# Mutating a nanobody against a Microvirga DUF6894 protein

Target, a DUF6894 domain-containing protein from Microvirga: MPKYFFNIVLDGQSTLDGLGQPFPDEITARAHARHLTLLLADRCRDPMNSFVAVSGMDGRLIFKVAFQPSETQT

Starting nanobody, numbered sequentially: QVQLQESGGGLVQAGGSLRLSCAASGRGLSLNNMAWFRQTPGKEREFVAAILWIFNVTLYADSVKGRLTISRGNAKNTVSLQMNVLKPDDTAVYYCAASGTRFGRASAYWGQGTQVTVSS

Co-folded model of the target and the binder:
């Protein structure tokens, strides 16, 4: 299976993924990236500068998944 | 340089429990996450569980959710894998892995593995 690397940018701060994780295709890899954004949503203060950047084995960016803005913050 | 050491593997009956541990050590070690993978002969290594170190967030493969729990160990750069309700299909070599940042680049480190065998 193809291997994907999930680099997390949260409030402008990067956390690099050196291990990666195999998925059958980009659709399943994108679902995992979205899951990461949900798991970390309570940590995100600046959604405009927060996303998961997904790359393949060659190091090239394949896609990004943005964090969603909080709608319940008062 | 960076070394990962697994412990806690062994033989257990189906339905039983095991606790694996892994410690990472080395100069200039800056971890982003630690994880467990497993491998059976003739198959690709598969993801089991990870902890995103900086965020203290855990991830699990669907096949192990609710049965296996990854957590931080008591010592620095240590993780544990609590394995409950073990099935014969959980038989594998379990590898500890860590990801870090070194000289601005992503890095990966792997342990030698520990055998877990679940008999019926």
């Amino acid at each position: 299976m193809p291997k994907y690397f999930f680099n997390i940018v949260l409030d402008g701060q990067s956390t690099l993924d050196g291990l990666g994780q195999p998925f059958p295709d980009e659709i399943t890899a994108r679902a995992h990236a979205r899951h990461l954004t949900l798991l970390l949503a309570d940590r995100c203060r600046d959604p405009m500068n927060s996303f998961v950047a997904v790359s393949g084995m060659d190091g090239r960016l394949i896609f990004k998944v943005a964090f969603q803005p909080s709608e319940t913050q008062t | 340089q960076v070394q990962l050491q697994e412990s806690g593997g062994g033989l257990v009956q189906a339905g039983g429990s095991l606790r694996l541990s892994c410690a990472a050590s080395g100069r200039g070690l800056s971890l982003n996450n630690m994880a467990w993978f497993r491998q059976t002969p003739g198959k690709e290594r598969e993801f089991v569980a990870a902890i995103l170190w900086i965020f203290n967030v855990t991830l699990y493969a669907d096949s192990v959710k609710g049965r296996l729990t990854i957590s931080r160990g008591n010592a620095k750069n240590t993780v544990s894998l609590q394995m409950n309700v073990l099935k014969p299909d959980d038989t594998a070599v379990y590898y500890c892995a860590a990801s870090g940042t070194r000289f601005g680049r992503a890095s990966a480190y792997w342990g030698q593995g520990t055998q877990v065998t679940v008999s019926s």

All structures and binding outcomes here were predicted by a computer model, and none was measured.

## F55L and S99V

The first candidate paired F55L in CDR2 with S99V in CDR3 and came out far behind the starting nanobody in the prediction. Binder Phe55 had packed against target Ile8, Leu10, Thr15 and Leu40, while binder Ser99 had hydrogen-bonded to the backbone of target Gly18. Leucine offers less surface than phenylalanine and valine lacks a hydroxyl, so either could have hurt, but the model found no reliable placement. The starting nanobody remained the working design.

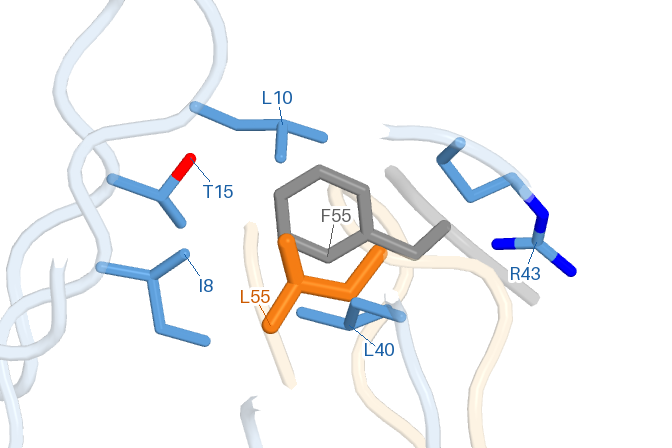
F55L laid onto the earlier pose, with the old side chain gray, the new one orange, and target Ile8, Leu10, Thr15, Leu40 and Arg43 blue. The close-ups each come from a single predicted structure, whose polar contacts are dashed; the discussion ignores those that don't recur across predictions.

## G28T and T101Q

Together, G28T in CDR1 and T101Q in CDR3 were predicted to be beneficial. Binder Thr101 had only grazed target Leu16, whereas Gln101 packed against it and hydrogen-bonded to the target backbone at Ser14 and Leu16. Glutamine's longer reach and terminal amide suit exposed backbone. Binder position 28 made no lasting contact in either form, so T101Q was the likelier contributor, though it was never tested alone. Both were carried forward.

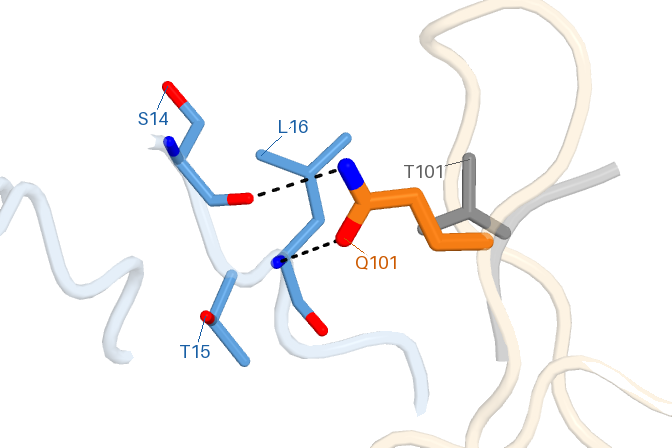
T101Q beside target Ser14, Thr15 and Leu16.

## N33Q

With N33Q in CDR1, the candidate scored above the working design. Binder Asn33 had scarcely reached target Asp17 and Leu19, but Gln33 hydrogen-bonded to the former and packed against the latter. One extra methylene apparently brought the same amide chemistry within range. The mutation was kept.

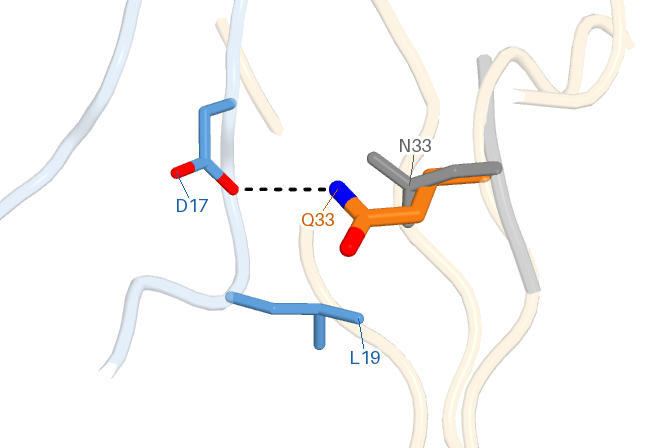
N33Q with target Asp17 and Leu19.

## N32T and S107Y

Combining N32T in CDR1 with S107Y in CDR3 made the nanobody much less likely to bind, by the model, and neither was kept. Binder Asn32 had rested on target Thr15 and hydrogen-bonded to the backbone of target Leu16, while binder Ser107 had brushed target Gly18. Threonine may have missed that bond, or tyrosine may have been too bulky. No dependable pose emerged to settle the matter.

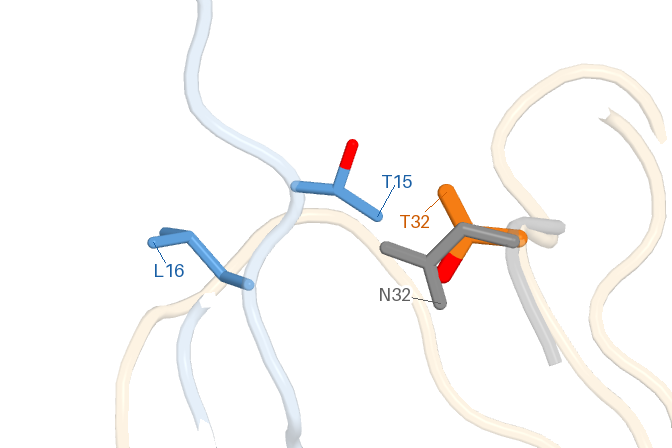
N32T laid onto the earlier pose, near target Thr15 and Leu16.

## L52V

The single CDR2 mutation L52V scored far below the working design and was dropped. Binder Leu52 had only lightly touched target Ile8 and Leu36, and Val52 just grazed target Thr15. These marginal contacts did not explain so large a loss. Leucine may instead have supported the shape of CDR2.

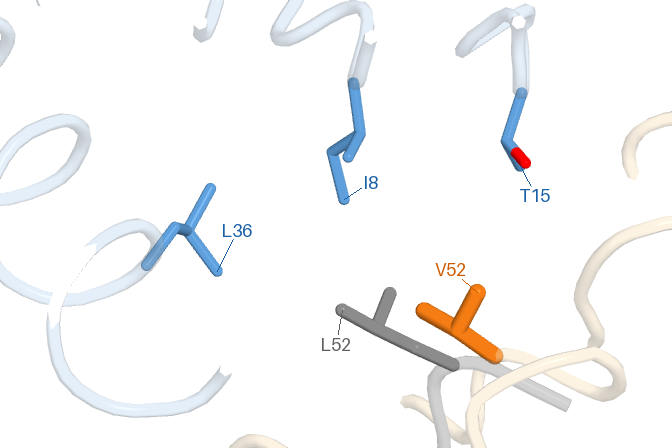
L52V with target Ile8, Thr15 and Leu36.

## F55I and R105K

The pair of F55I in CDR2 and R105K in CDR3 was predicted to be strongly deleterious and was discarded. Binder Ile55 still packed against target Ile8 and Leu40 but lost Leu10, Thr15 and the backbone hydrogen bond to Arg43. Binder Lys105, like the arginine, hardly met target Leu16. Elsewhere, binder Ile54 and Ala106 came away from target Thr15 and Leu16, respectively. The contacts suggested that isoleucine could not cover the ring's whole patch.

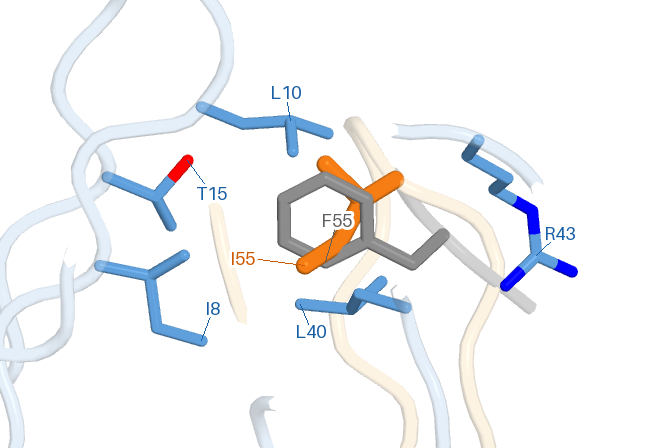
F55I among target Ile8, Leu10, Thr15, Leu40 and Arg43.

## F55V

On its own, F55V came out behind in the prediction and was not adopted. Binder Val55 kept its backbone hydrogen bond to target Arg43 but packed only against target Leu40, and binder Ile54 and Ala106 again lost their contacts. This candidate isolated position 55 and suggested that hydrophobicity alone was insufficient: the largely nonpolar patch seemed to need a broad side chain.

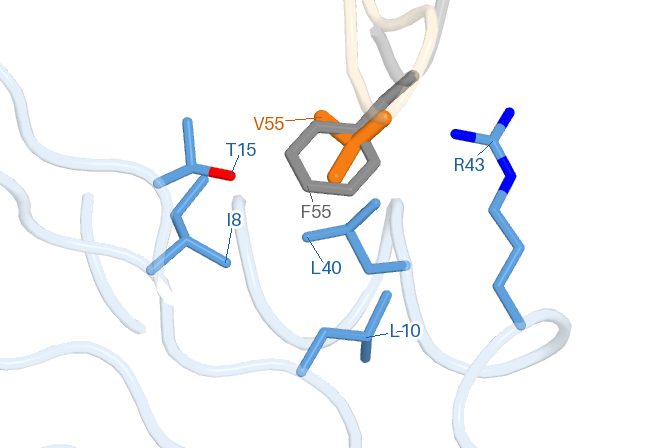
F55V with target Ile8, Leu10, Thr15, Leu40 and Arg43.

## L52G and G104K

A candidate carrying L52G in CDR2 and G104K in CDR3 scored far below the working design, which stayed unchanged. Binder Leu52 had made only glancing contacts, as had Gly104 with target Leu16, and the new complex was too uncertain to interpret. Removing leucine's bulk or glycine's flexibility could have distorted either loop.

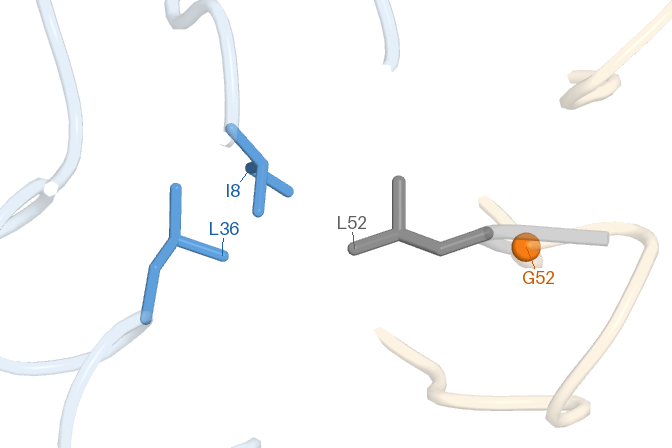
L52G laid onto the earlier pose, beside target Ile8 and Leu36.

## F55I and A98W

When F55I was joined by A98W in CDR3, the candidate fell far behind in the prediction and was set aside. Binder Ile55 retained only target Leu40 and the backbone bond to target Arg43, and binder Ile54 lost target Thr15. Despite its size, binder Trp98 merely skimmed target Leu19, as alanine had. The added bulk supplied no packing to replace what was lost.

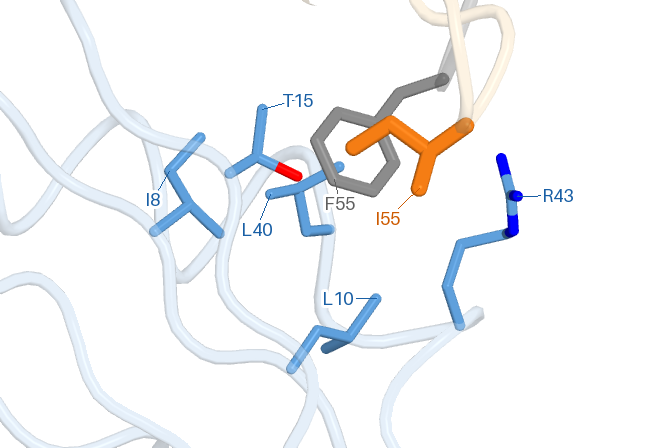
F55I shown with target Ile8, Leu10, Thr15, Leu40 and Arg43.

## S107N

S107N in CDR3 was predicted to be neutral, so the working design kept its serine. Both side chains sat at the fringe of the interface, just brushing target Gly18. Binder Ile54 lost its packing against target Thr15 at no evident cost, suggesting that this contact was dispensable.

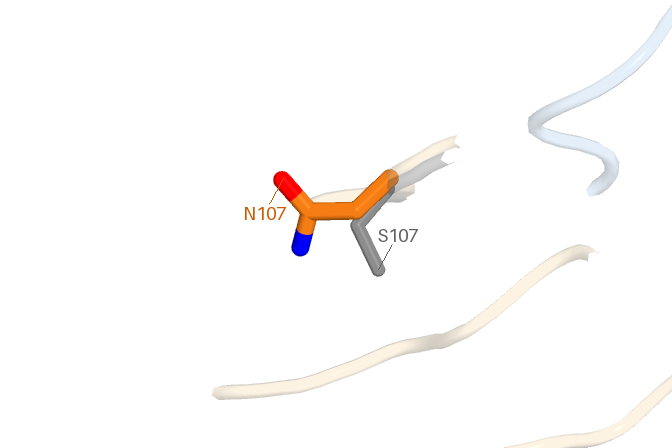
S107N, with no target residue near enough to draw.

## L59G and R105G

With L59G in CDR2 and R105G in CDR3, binding became far less likely, by the model, and both were rejected. Binder Leu59 had lain against His32 and Leu36 on a target helix, whereas binder Arg105 had little contact to lose. The candidate could not be placed with confidence. Stripping the helix of its nonpolar partner was a plausible cause, although two new glycines might also have loosened the loops.

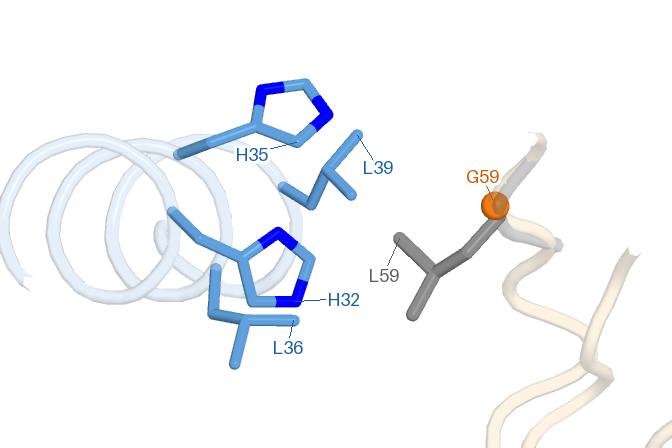
L59G laid onto the earlier pose, with target His32, His35, Leu36 and Leu39.

## V57E and S99L

V57E in CDR2 plus S99L in CDR3 scored far below the working design and went no further. Binder Val57 had packed against target Leu39, and binder Ser99 had bonded to the backbone of target Gly18 while resting on Leu19. No trustworthy pose was obtained. A charge beside a nonpolar side chain, or the loss of a small hydrogen-bonding residue, could each have been responsible.

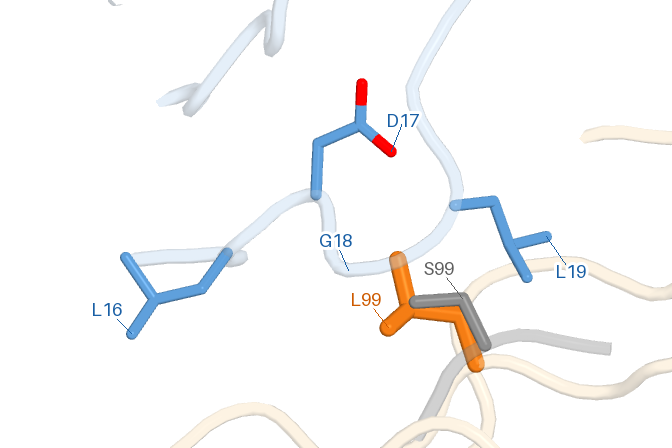
S99L near target Leu16, Asp17, Gly18 and Leu19.

## R105V and S107N

The CDR3 mutations R105V and S107N came out about level with the working design in the prediction and were not retained. Binder Val105 and Asn107 stayed marginal to target Leu16 and Gly18, respectively, so these edge positions seemed to tolerate some change. Binder Ser99 gained a hydrogen bond to the backbone of target Leu16, with no net benefit.

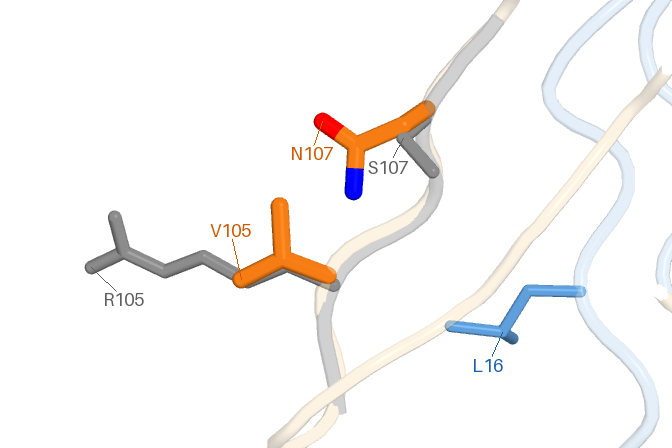
R105V and S107N with target Leu16.

## A106H

A106H in CDR3 was predicted to be deleterious, and alanine stayed. Binder His106 kept alanine's packing against target Leu16 and added Gly18. Binder Ser99 also gained a bond to the backbone of target Leu16, while binder Ile54 lost target Thr15. These contacts did not account for the decline, though fitting a larger, polar ring here may have carried a cost.

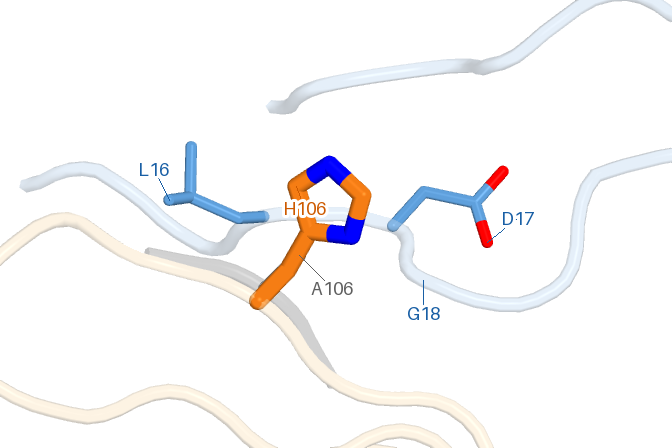
A106H beside target Leu16, Asp17 and Gly18.

## I54N and G100I

The candidate with I54N in CDR2 and G100I in CDR3 came out ahead in the prediction and became the working design. Binder Asn54 gave up isoleucine's packing against target Thr15, and binder position 100 had no stable contact before or after. The binder's framework residue Trp110 also lost target Leu19. The contacts therefore left the gain unexplained. An effect on loop shape was possible, but neither mutation could be credited alone.

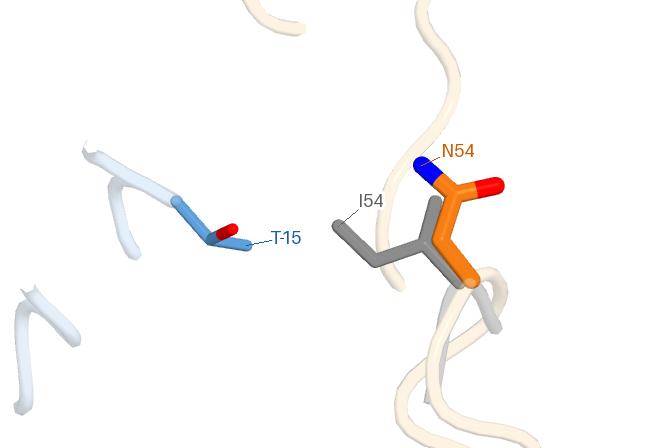
I54N with target Thr15.

## F55D and L59N

Two CDR2 mutations, F55D and L59N, left the nanobody much less likely to bind, by the model, and were discarded. Binder Asp55 kept target Leu40 and the backbone bond to Arg43 but lost Ile8, Leu10 and Thr15. Binder Asn59 held target His32 but lost Leu36. Short polar side chains were probably poor partners for this mostly nonpolar surface.

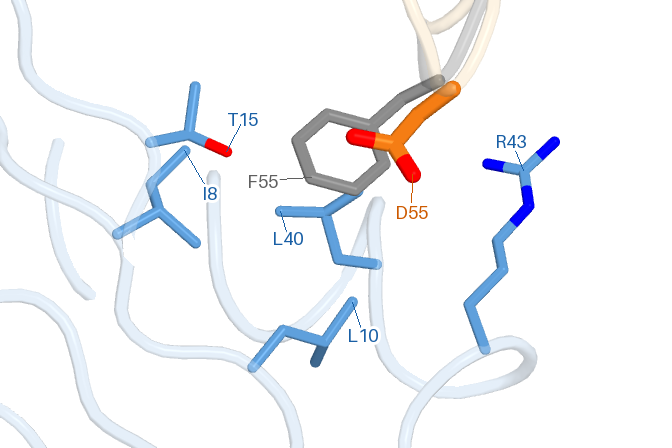
F55D among target Ile8, Leu10, Thr15, Leu40 and Arg43.

## L52V and R105F

Pairing L52V in CDR2 with R105F in CDR3 was predicted to be highly deleterious, so the working design stood. Neither original residue had more than a light contact, and the model did not settle on a pose. L52V had already caused a large loss alone, so the result revealed little about binder Phe105.

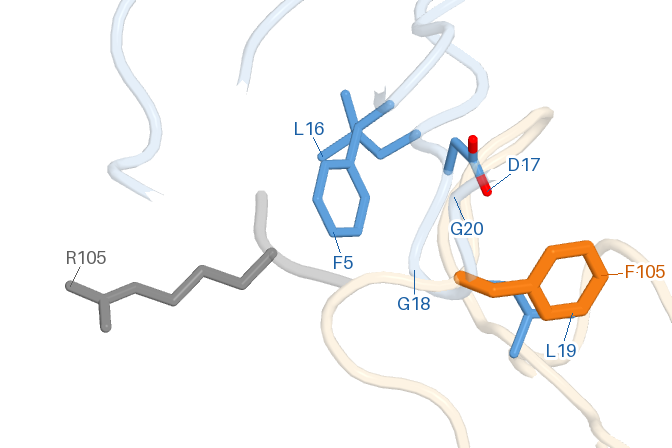
R105F laid onto the earlier pose, with target Phe5 and Leu16 through Gly20.

## The resulting design

The best design carried G28T, N33Q, I54N, G100I and T101Q. It scored far above the starting nanobody, and its interface was predicted with confidence.

Final sequence: QVQLQESGGGLVQAGGSLRLSCAASGRTLSLNQMAWFRQTPGKEREFVAAILWNFNVTLYADSVKGRLTISRGNAKNTVSLQMNVLKPDDTAVYYCAASIQRFGRASAYWGQGTQVTVSS

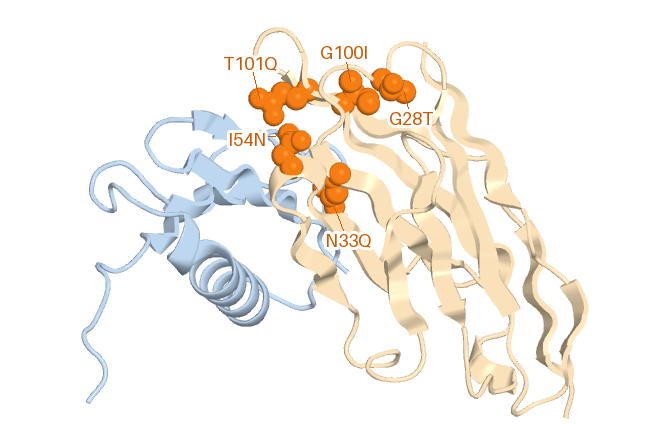
The whole final complex, with the target pale blue, the binder pale orange and the side chains that differ from the start as orange spheres.

## What this target wants from a binder

The predictions favored nonpolar coverage from CDR2. Binder Phe55 spanned target Ile8, Leu10, Thr15 and Leu40, with its backbone bonded to Arg43. Along the target helix, binder Val57 met Leu39, and binder Leu59 met His32 and Leu36.

Along the target stretch from Ser14 to Leu19, they favored hydrogen-bonding side chains of suitable reach. Binder Gln33 engaged target Asp17, and binder Asn32, Ser99 and Gln101 bonded to the target backbone. The binder's small Ala97 and Ala106 packed against target Leu19 and Leu16, respectively, while its framework residues Glu44 and Phe47 contacted target Met1 and Gln21.

On the binder, the model disfavored shrinking Phe55, shortening Leu52 despite its sparse contacts, and replacing Ala106 with histidine. Candidates altering Asn32, Val57, Leu59 or Ser99 also fared badly, although each carried a second mutation. Positions 105 and 107 accepted valine and asparagine, respectively, with no predicted gain.